# Mutating a nanobody against a BrnT family toxin

The target is a BrnT family toxin from Alphaproteobacteria: MFSYDDDKREQTLRKHGIDFLDAAEVFASEHLLLPARSEIEQRQIAIGYVEGIAIAVVFTIRDDSIRIITARRARKNEREAYHTHVAQRDAENEKPN

The starting nanobody, numbered sequentially like the target: DVQLVESGGGLVQAGGSLRVSCAASGRTSSILFMGWFRQAPGKEREFVAAILWSSGSTYYADSVKGRFTISRDSAKNTVYLQMNSLKPEDTAVYYCAAIVMPGPRSVSSEERYDYWGQGTQVTVSS

Predicted starting complex, target first:
Amino acid sequence: MFSYDDDKREQTLRKHGIDFLDAAEVFASEHLLLPARSEIEQRQIAIGYVEGIAIAVVFTIRDDSIRIITARRARKNEREAYHTHVAQRDAENEKPN
Amino acid sequence: DVQLVESGGGLVQAGGSLRVSCAASGRTSSILFMGWFRQAPGKEREFVAAILWSSGSTYYADSVKGRFTISRDSAKNTVYLQMNSLKPEDTAVYYCAAIVMPGPRSVSSEERYDYWGQGTQVTVSS
Repeated sequence: MFSYDDDKREQTLRKHGIDFLDAAEVFASEHLLLPARSEIEQRQIAIGYVEGIAIAVVFTIRDDSIRIITARRARKNEREAYHTHVAQRDAENEKPN
Repeated sequence: DVQLVESGGGLVQAGGSLRVSCAASGRTSSILFMGWFRQAPGKEREFVAAILWSSGSTYYADSVKGRFTISRDSAKNTVYLQMNSLKPEDTAVYYCAAIVMPGPRSVSSEERYDYWGQGTQVTVSS
């Protein structure tokens, strides 16, 4: 199971309507990984759809497991990057006939 | 490190049911997903089902939807695959697998998984 800060989970749920336990579903399907900057640790952002909603999950690797830092709705440029990524993959994998 | 041990395989008649189990030990707190794959003789290993450990959300291959149910018991660190309406083509070695690390591939991709069990044989006779 992944880790997180309990207070941050509560704040994120209140502010964005996103529970970290549900946000982890972003890792189940193909998703876009982007770097995120932190002066303390290496962070990444997973962009994908969970129950029809595009979300961005900020996470790091700690003790060889995922730690969710925060989650929010994906921004317009992040959604566009995701759709471009998926469209390129579908074109490469899906052949006519 | 995570260790996975499958059990519950056996011989069953077509139309019957069987439940296989996979017990995880070691660094089980790092498990993100647990899944089942299967490999029939002479075929490539194929995805069957996966479960997100935190929420219990489930994912299935089309060939088993409506017949198979994946579930978990968090207290026992165990995942189950309930197989109903079994067909001879379900005959395979069933492998338990775990995802602990991030990666862009979906749960249906075997390369996504970090740890694997030894497998348990399921044989469905006509």

Structures and outcomes alike came from structure prediction, and no binding was measured.

1. The first round combined Arg27Leu, Ser54Gly, Pro104Thr and Arg112Lys. In CDR1, Arg27 had hydrogen-bonded to the backbone of target Asp63, and in CDR2, Ser54 had contacted target Phe2 and Leu21. In CDR3, Pro104 had met target His31 and Leu33, while Arg112 grazed target Phe27. The predicted outcome was a loss of affinity. The variant could not be placed reliably, and no single mutation could be blamed.

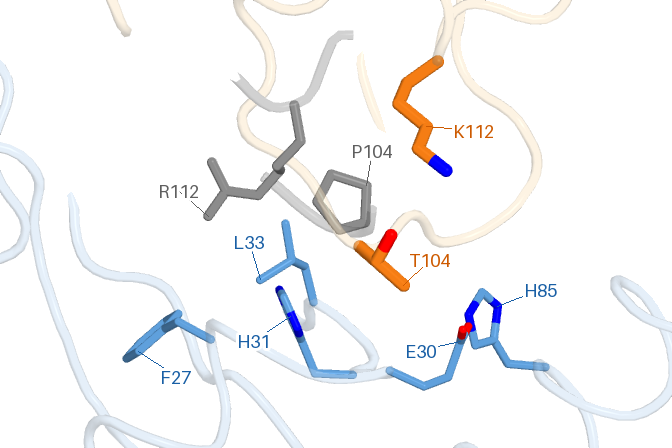
Pro104Thr and Arg112Lys near target Phe27, His31 and Leu33, with old side chains gray, new ones orange and target residues blue. The close-ups each come from a single predicted structure, whose polar contacts are dashed; the text follows the consensus of the predictions, so the two can differ.

2. Pro102Ile changed a CDR3 residue that lay against the target's hydrophobic Phe59, Ile61 and Ile66. The variant was predicted to perform worse than the running best, still the starting design. No convincing complex emerged. Isoleucine suits such neighbours chemically, so this version of the loop may have depended on proline's backbone restraint.

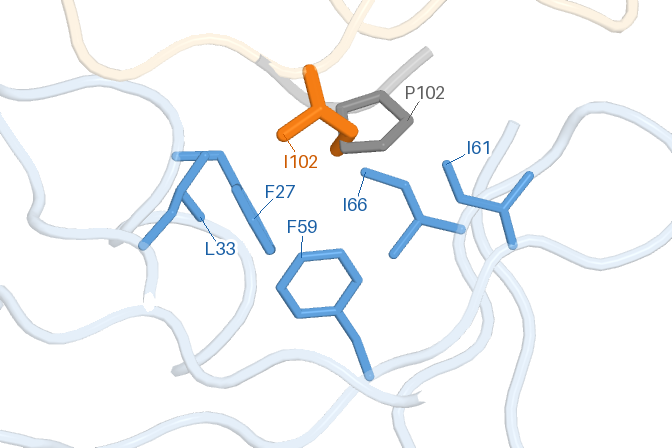
Pro102Ile with target Phe27, Phe59, Ile61 and Ile66.

3. Ser55Tyr enlarged a CDR2 residue that only brushed target Leu21, Asp22 and Glu25. For modelled binding, the mutation was detrimental. The binding mode became uncertain, perhaps because a large ring was hard to accommodate beside this target helix.

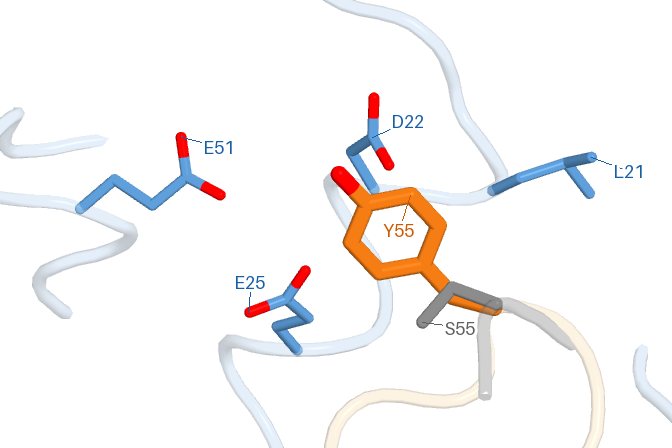
Ser55Tyr, overlaid on the earlier design's pose, with target Leu21, Asp22 and Glu25.

4. Ser57His replaced a CDR2 serine that rested against target Glu25 and hydrogen-bonded to it. The variant was expected to gain affinity, and it became the running best. Histidine kept both interactions, while the nanobody's Tyr59 gained a hydrogen bond to target Glu25 and its Pro102 reached target Phe27. A longer hydrogen-bond donor probably met the acidic side of the helix more comfortably, letting other residues settle in.

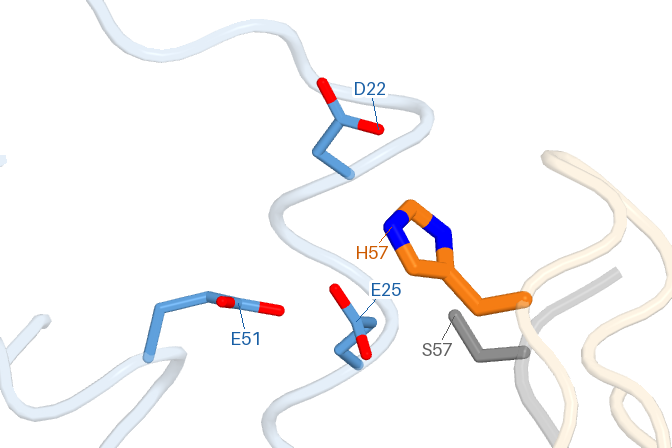
Ser57His with target Asp22, Glu25 and Glu51.

5. Pro104Gly removed the ring from a CDR3 residue whose backbone paired with that of target His31. The prediction was a gain of affinity, and the mutation was carried forward. Gly104 kept the pairing and made a further backbone hydrogen bond to target His31, as the nanobody's Gly103 lost its own. The nanobody's Ser106 and Arg112 also gained hydrogen bonds, to target Glu30 and the backbone of target Phe27 respectively. Glycine has the amide hydrogen and the flexibility that proline lacks, which plausibly let CDR3 follow the target loop more closely.

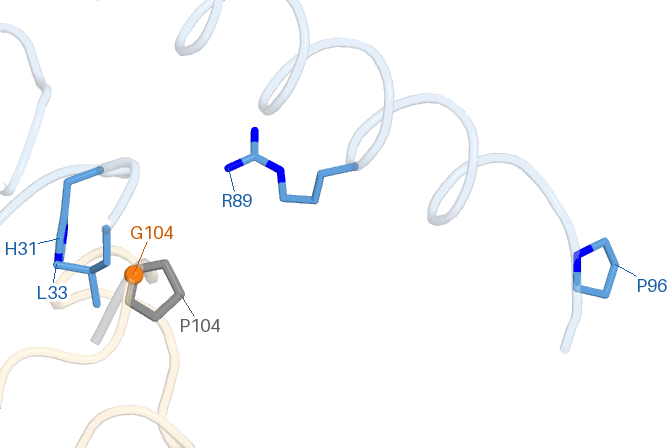
Pro104Gly with target His31, Leu33 and Arg89.

6. Leu52Trp put a large aromatic in place of the CDR2 leucine lying on target Ala24 and Glu25. In the model, this variant did worse than the running best. Tryptophan contacted target Phe2, Ala24 and Phe27, and the nanobody's Ser106 picked up contact with target Glu30, but its Leu32 came off target Phe27. The indole seems to have competed for a surface that a neighbour already covered well.

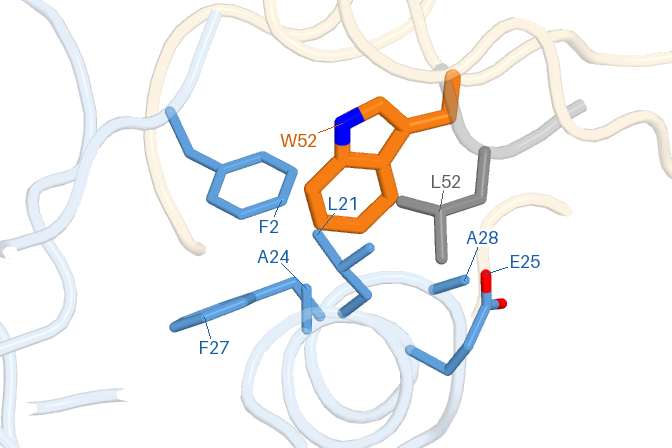
Leu52Trp with target Phe2, Ala24, Glu25 and Phe27.

7. Leu52His tried a smaller, polar ring at the same site over target Ala24 and Glu25. As far as predicted binding went, it was strongly detrimental. No dependable pose remained. Taken with the tryptophan, this suggested that the site favors a moderately sized aliphatic group, and that burying polar atoms there is costly.

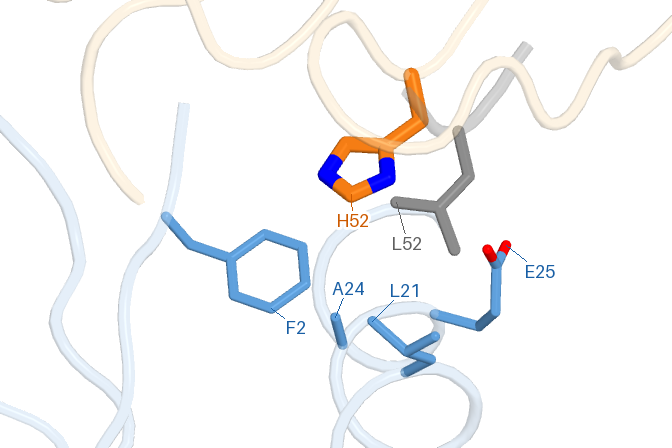
Leu52His with target Phe2, Ala24 and Glu25.

8. Ser109Asp introduced a negative charge in CDR3, where the serine had made only glancing contact with target Glu30. The variant was expected to keep roughly the affinity of the running best, and it was not adopted. The aspartate found no stable partner, and the nanobody's Ser106 lost its backbone hydrogen bond to target Glu30. The position was probably too peripheral to matter much.

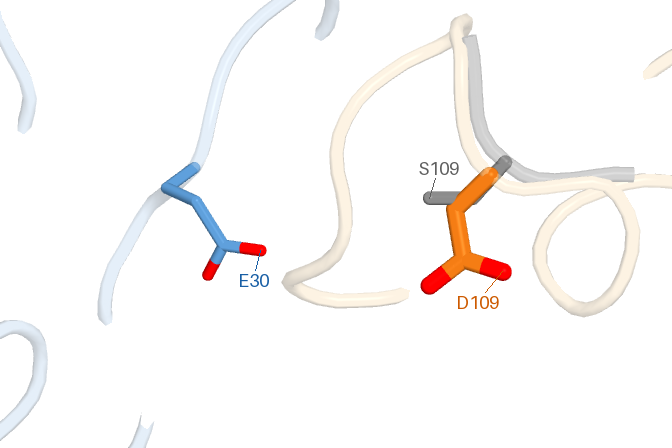
Ser109Asp with target Glu30.

9. Ser29Pro altered a CDR1 residue that made a backbone-to-backbone hydrogen bond with target Met1. The predicted outcome was essentially no change in affinity, and the serine stayed. Proline preserved the bond, presumably because it runs through the nanobody's carbonyl and needs no particular side chain.

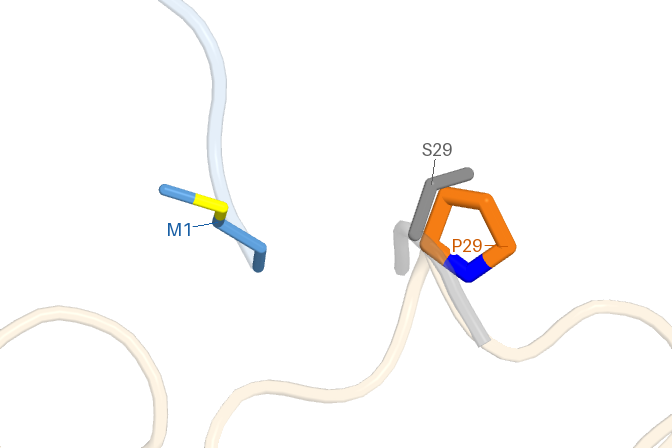
Ser29Pro with target Met1.

10. This round brought together Leu52Tyr, His57Asp, Pro102Val and Val107Phe. Leu52 and His57 had both contacted target Glu25, Pro102 had sat in the hydrophobic patch around target Phe59, and Val107 had lain on target Ala28, paired with its backbone. The variant was predicted to perform far worse than the running best. It had no credible docking arrangement. An aspartate facing target Glu25 and a bulky ring over target Ala28 were both plausible liabilities, but neither was tested alone.

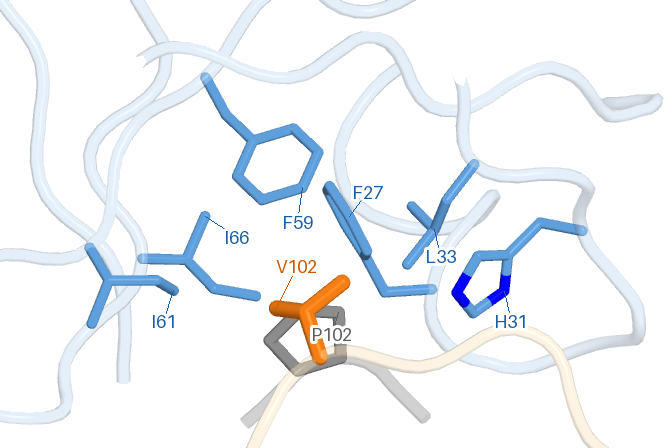
Pro102Val with target Phe27, Leu33, Phe59 and Ile66.

11. Gly103Ser added a small side chain to a CDR3 position that only skimmed target His31 and Leu33. For computed binding it was beneficial, and the variant became the running best. The serine touched those residues just as lightly, while the nanobody's Pro102 lost contact with target Ile61 and its Arg112 lost the hydrogen bond to target Phe27. The contacts did not explain the gain, though serine may have steadied a loop that had held consecutive glycines.

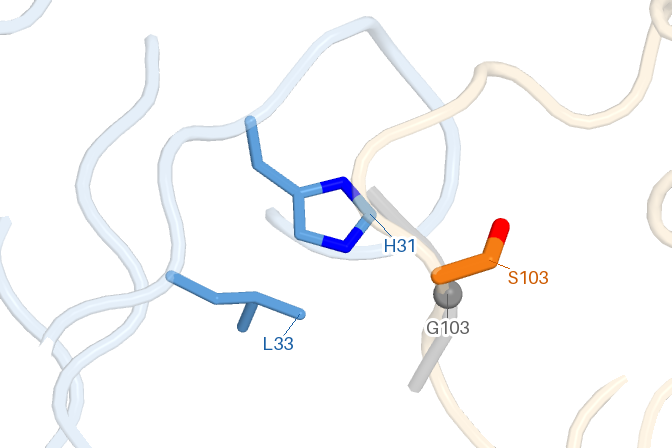
Gly103Ser with target His31 and Leu33.

12. Ser54Glu came with three CDR3 mutations, Met101Tyr, Pro102Tyr and Arg105Trp. Ser54 had contacted target Phe2, Met101 target Ile61, and Pro102 target Phe27, Phe59 and Ile66, while Arg105 had lain against the like-charged target Arg89. The variant was expected to lose a great deal of affinity. Its position on the target was unresolved. Three new aromatics may have overcrowded the loop, or the glutamate may have sat badly by target Phe2.

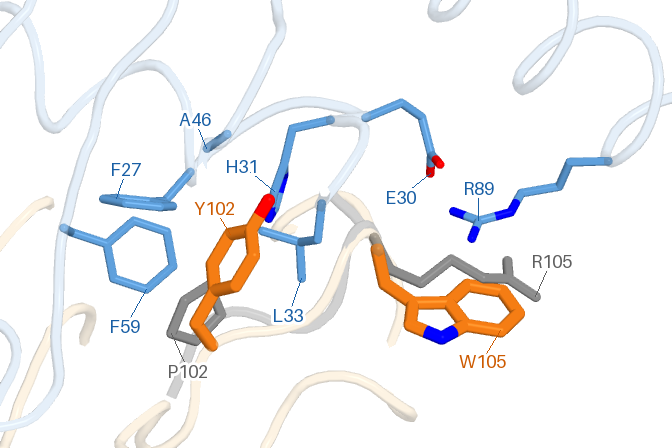
Pro102Tyr and Arg105Trp, overlaid on the earlier design's pose, with target Phe27, Glu30, Phe59 and Arg89.

13. Phe33Trp, Leu52Pro, Tyr59Leu and Pro102Arg spanned all three CDRs. Phe33 had covered target Phe27 and Ala28, Leu52 target Ala24 and Glu25, and Tyr59 target Glu25 and Ala28, with Pro102 in the hydrophobic patch. The prediction was a large loss of affinity. No trustworthy complex was obtained. Placing a charge in that patch and removing the tyrosine hydroxyl could each have hurt, but the effects could not be separated.

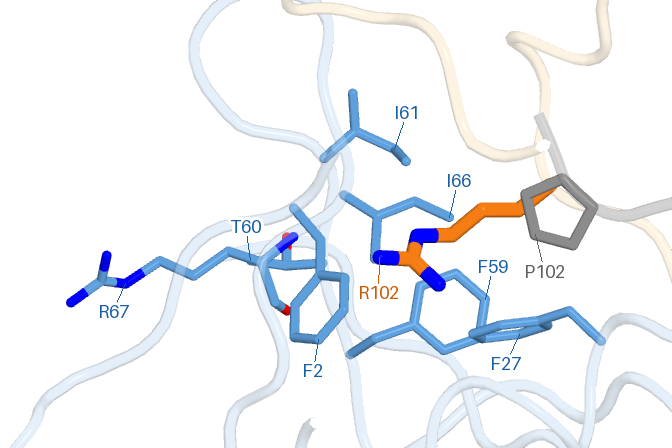
Pro102Arg, overlaid on the earlier design's pose, with target Phe27, Phe59, Ile61 and Ile66.

14. Next came Ile31Tyr, Leu32Ile, Ser54Ile and Gly104Asn. In CDR1, Ile31 had paired with the backbone of target Met1 and Leu32 had rested on target Phe27 and Ile66. Ser54 had touched target Phe2, and Gly104 had hydrogen-bonded through its backbone to target His31 and Arg89. In the model, the variant fared far worse than the running best. It adopted no well-defined pose, and this round alone could not show which mutation was responsible.

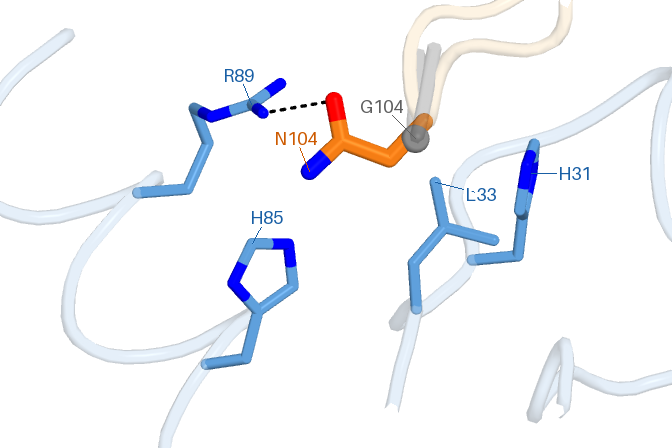
Gly104Asn with target His31, Leu33, His85 and Arg89.

15. Arg27Lys and Ser30Lys in CDR1 were combined with Pro102Ile and Ser106Ala in CDR3. Arg27 had formed a salt bridge with target Asp64, which Ser30 only grazed. Pro102 had contacted target Phe27, Phe59 and Ile66, and Ser106 target Ser29 and Glu30. For predicted binding the set was beneficial, and all four were carried forward. Lys27 had no lasting contact, but Lys30 now lay against target Asp64. Ile102 added target Leu33 to the proline's partners, and Ala106 kept the backbone hydrogen bond to target Glu30 while also packing against it. The nanobody's Leu32 traded target Phe27 for Met1 and Phe2, and its Leu52 also reached target Phe2. Fuller hydrophobic packing may have helped, though no one mutation could be credited. Pro102Ile had been unfavorable alone in round 2, so its effect may depend on the companion mutations or on the loop now carrying Ser103 and Gly104.

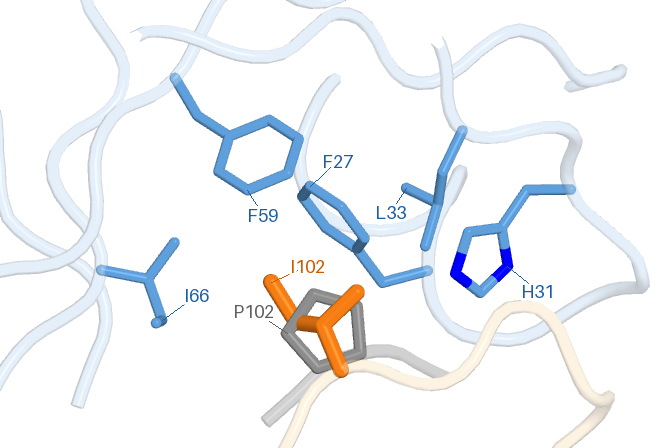
Pro102Ile with target Phe27, Leu33, Phe59 and Ile66.

16. Gly104Val put a branched side chain on the CDR3 residue whose backbone hydrogen-bonded to target His31. The variant was expected to lose much of its affinity. The model could no longer seat it with confidence. So close an approach between backbones probably left little room for a projecting side chain.

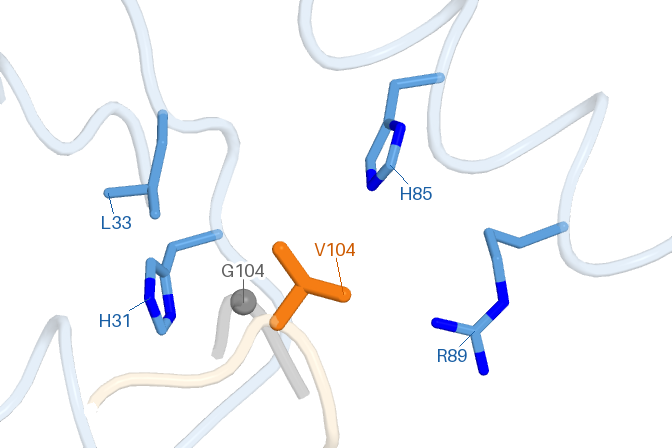
Gly104Val with target His31, Leu33, His85 and Arg89.

17. Tyr59Val shortened a CDR2 residue that hydrogen-bonded to target Glu25 and lay across target Glu25 and Ala28. The predicted outcome was a loss of affinity. Valine scarcely reached target Ala28. The nanobody's His57 also lost a hydrogen bond to target Asp22, and its Arg105 a salt bridge to target Glu30. Tyrosine's reach and hydroxyl appeared to anchor this side of the interface.

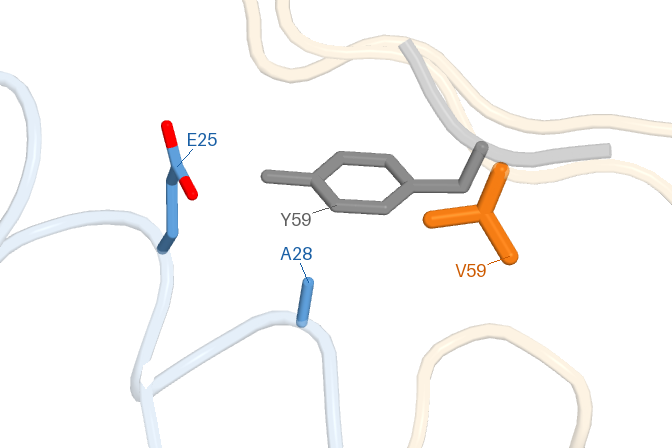
Tyr59Val with target Glu25 and Ala28.

18. Gly104Asn, this time alone, again replaced the glycine paired with target His31. The variant was predicted to perform far worse than the running best. No reliable pose was found, so this mutation might have been enough to account for round 14. Polar asparagine and nonpolar valine were both poorly tolerated where proline's compact ring had been accommodated, pointing to shape as the likely constraint.

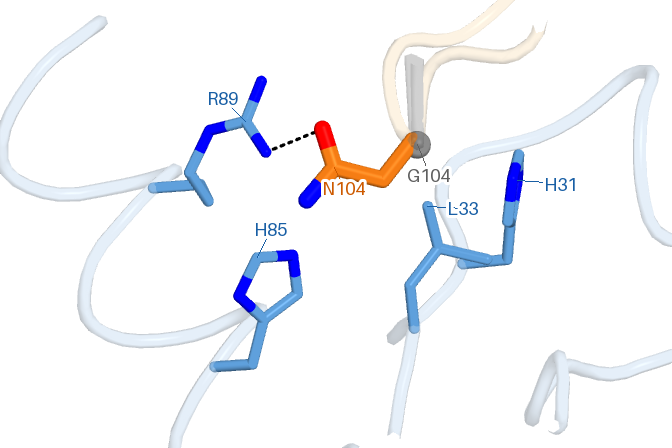
Gly104Asn beside target His31, Leu33, His85 and Arg89.

The best design overall came from round 15 and carried Arg27Lys, Ser30Lys, Ser57His, Pro102Ile, Gly103Ser, Pro104Gly and Ser106Ala. It was predicted to bind far better than the starting nanobody, with moderate confidence in the modelled interface.

Its sequence: DVQLVESGGGLVQAGGSLRVSCAASGKTSKILFMGWFRQAPGKEREFVAAILWSSGHTYYADSVKGRFTISRDSAKNTVYLQMNSLKPEDTAVYYCAAIVMISGRAVSSEERYDYWGQGTQVTVSS

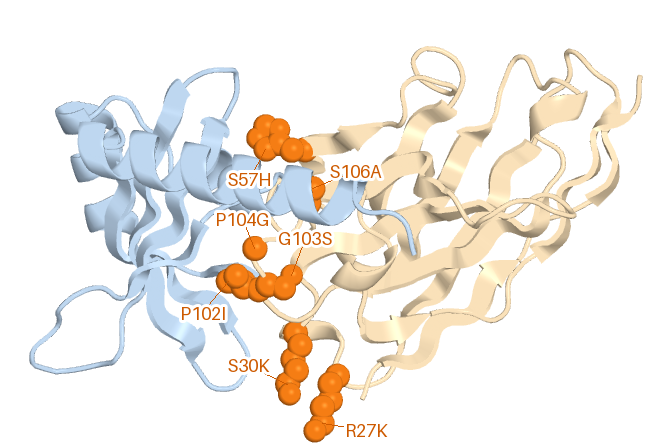
The whole final complex, with the target pale blue, the nanobody pale orange and side chains that differ from the start as orange spheres.

The predictions favored hydrophobic cover for the target's Phe2, Phe27, Leu33, Phe59 and Ile66 and its helical Ala24 and Ala28, supplied by the nanobody's Leu32, Phe33, Leu52, Ile102 and Val107. Leucine was preferred to either ring tested alone at nanobody position 52, while isoleucine at 102 was favored only in combination. On the acidic side of the helix, target Asp22 and Glu25 were best served by hydrogen-bond donors with some reach, the nanobody's His57 and Tyr59.

Along the target loop, the models favored close backbone contact, with the nanobody's Gly104, Ala106 and Val107 bonded to target His31, Glu30 and Ala28 respectively. Glycine was the best residue tried at 104, with serine preferred just before it. Nanobody positions 29 and 109 tolerated the changes tried. The predictions argued against valine or asparagine at 104, tryptophan or histidine at 52, tyrosine at 55, and shortening the nanobody's Tyr59.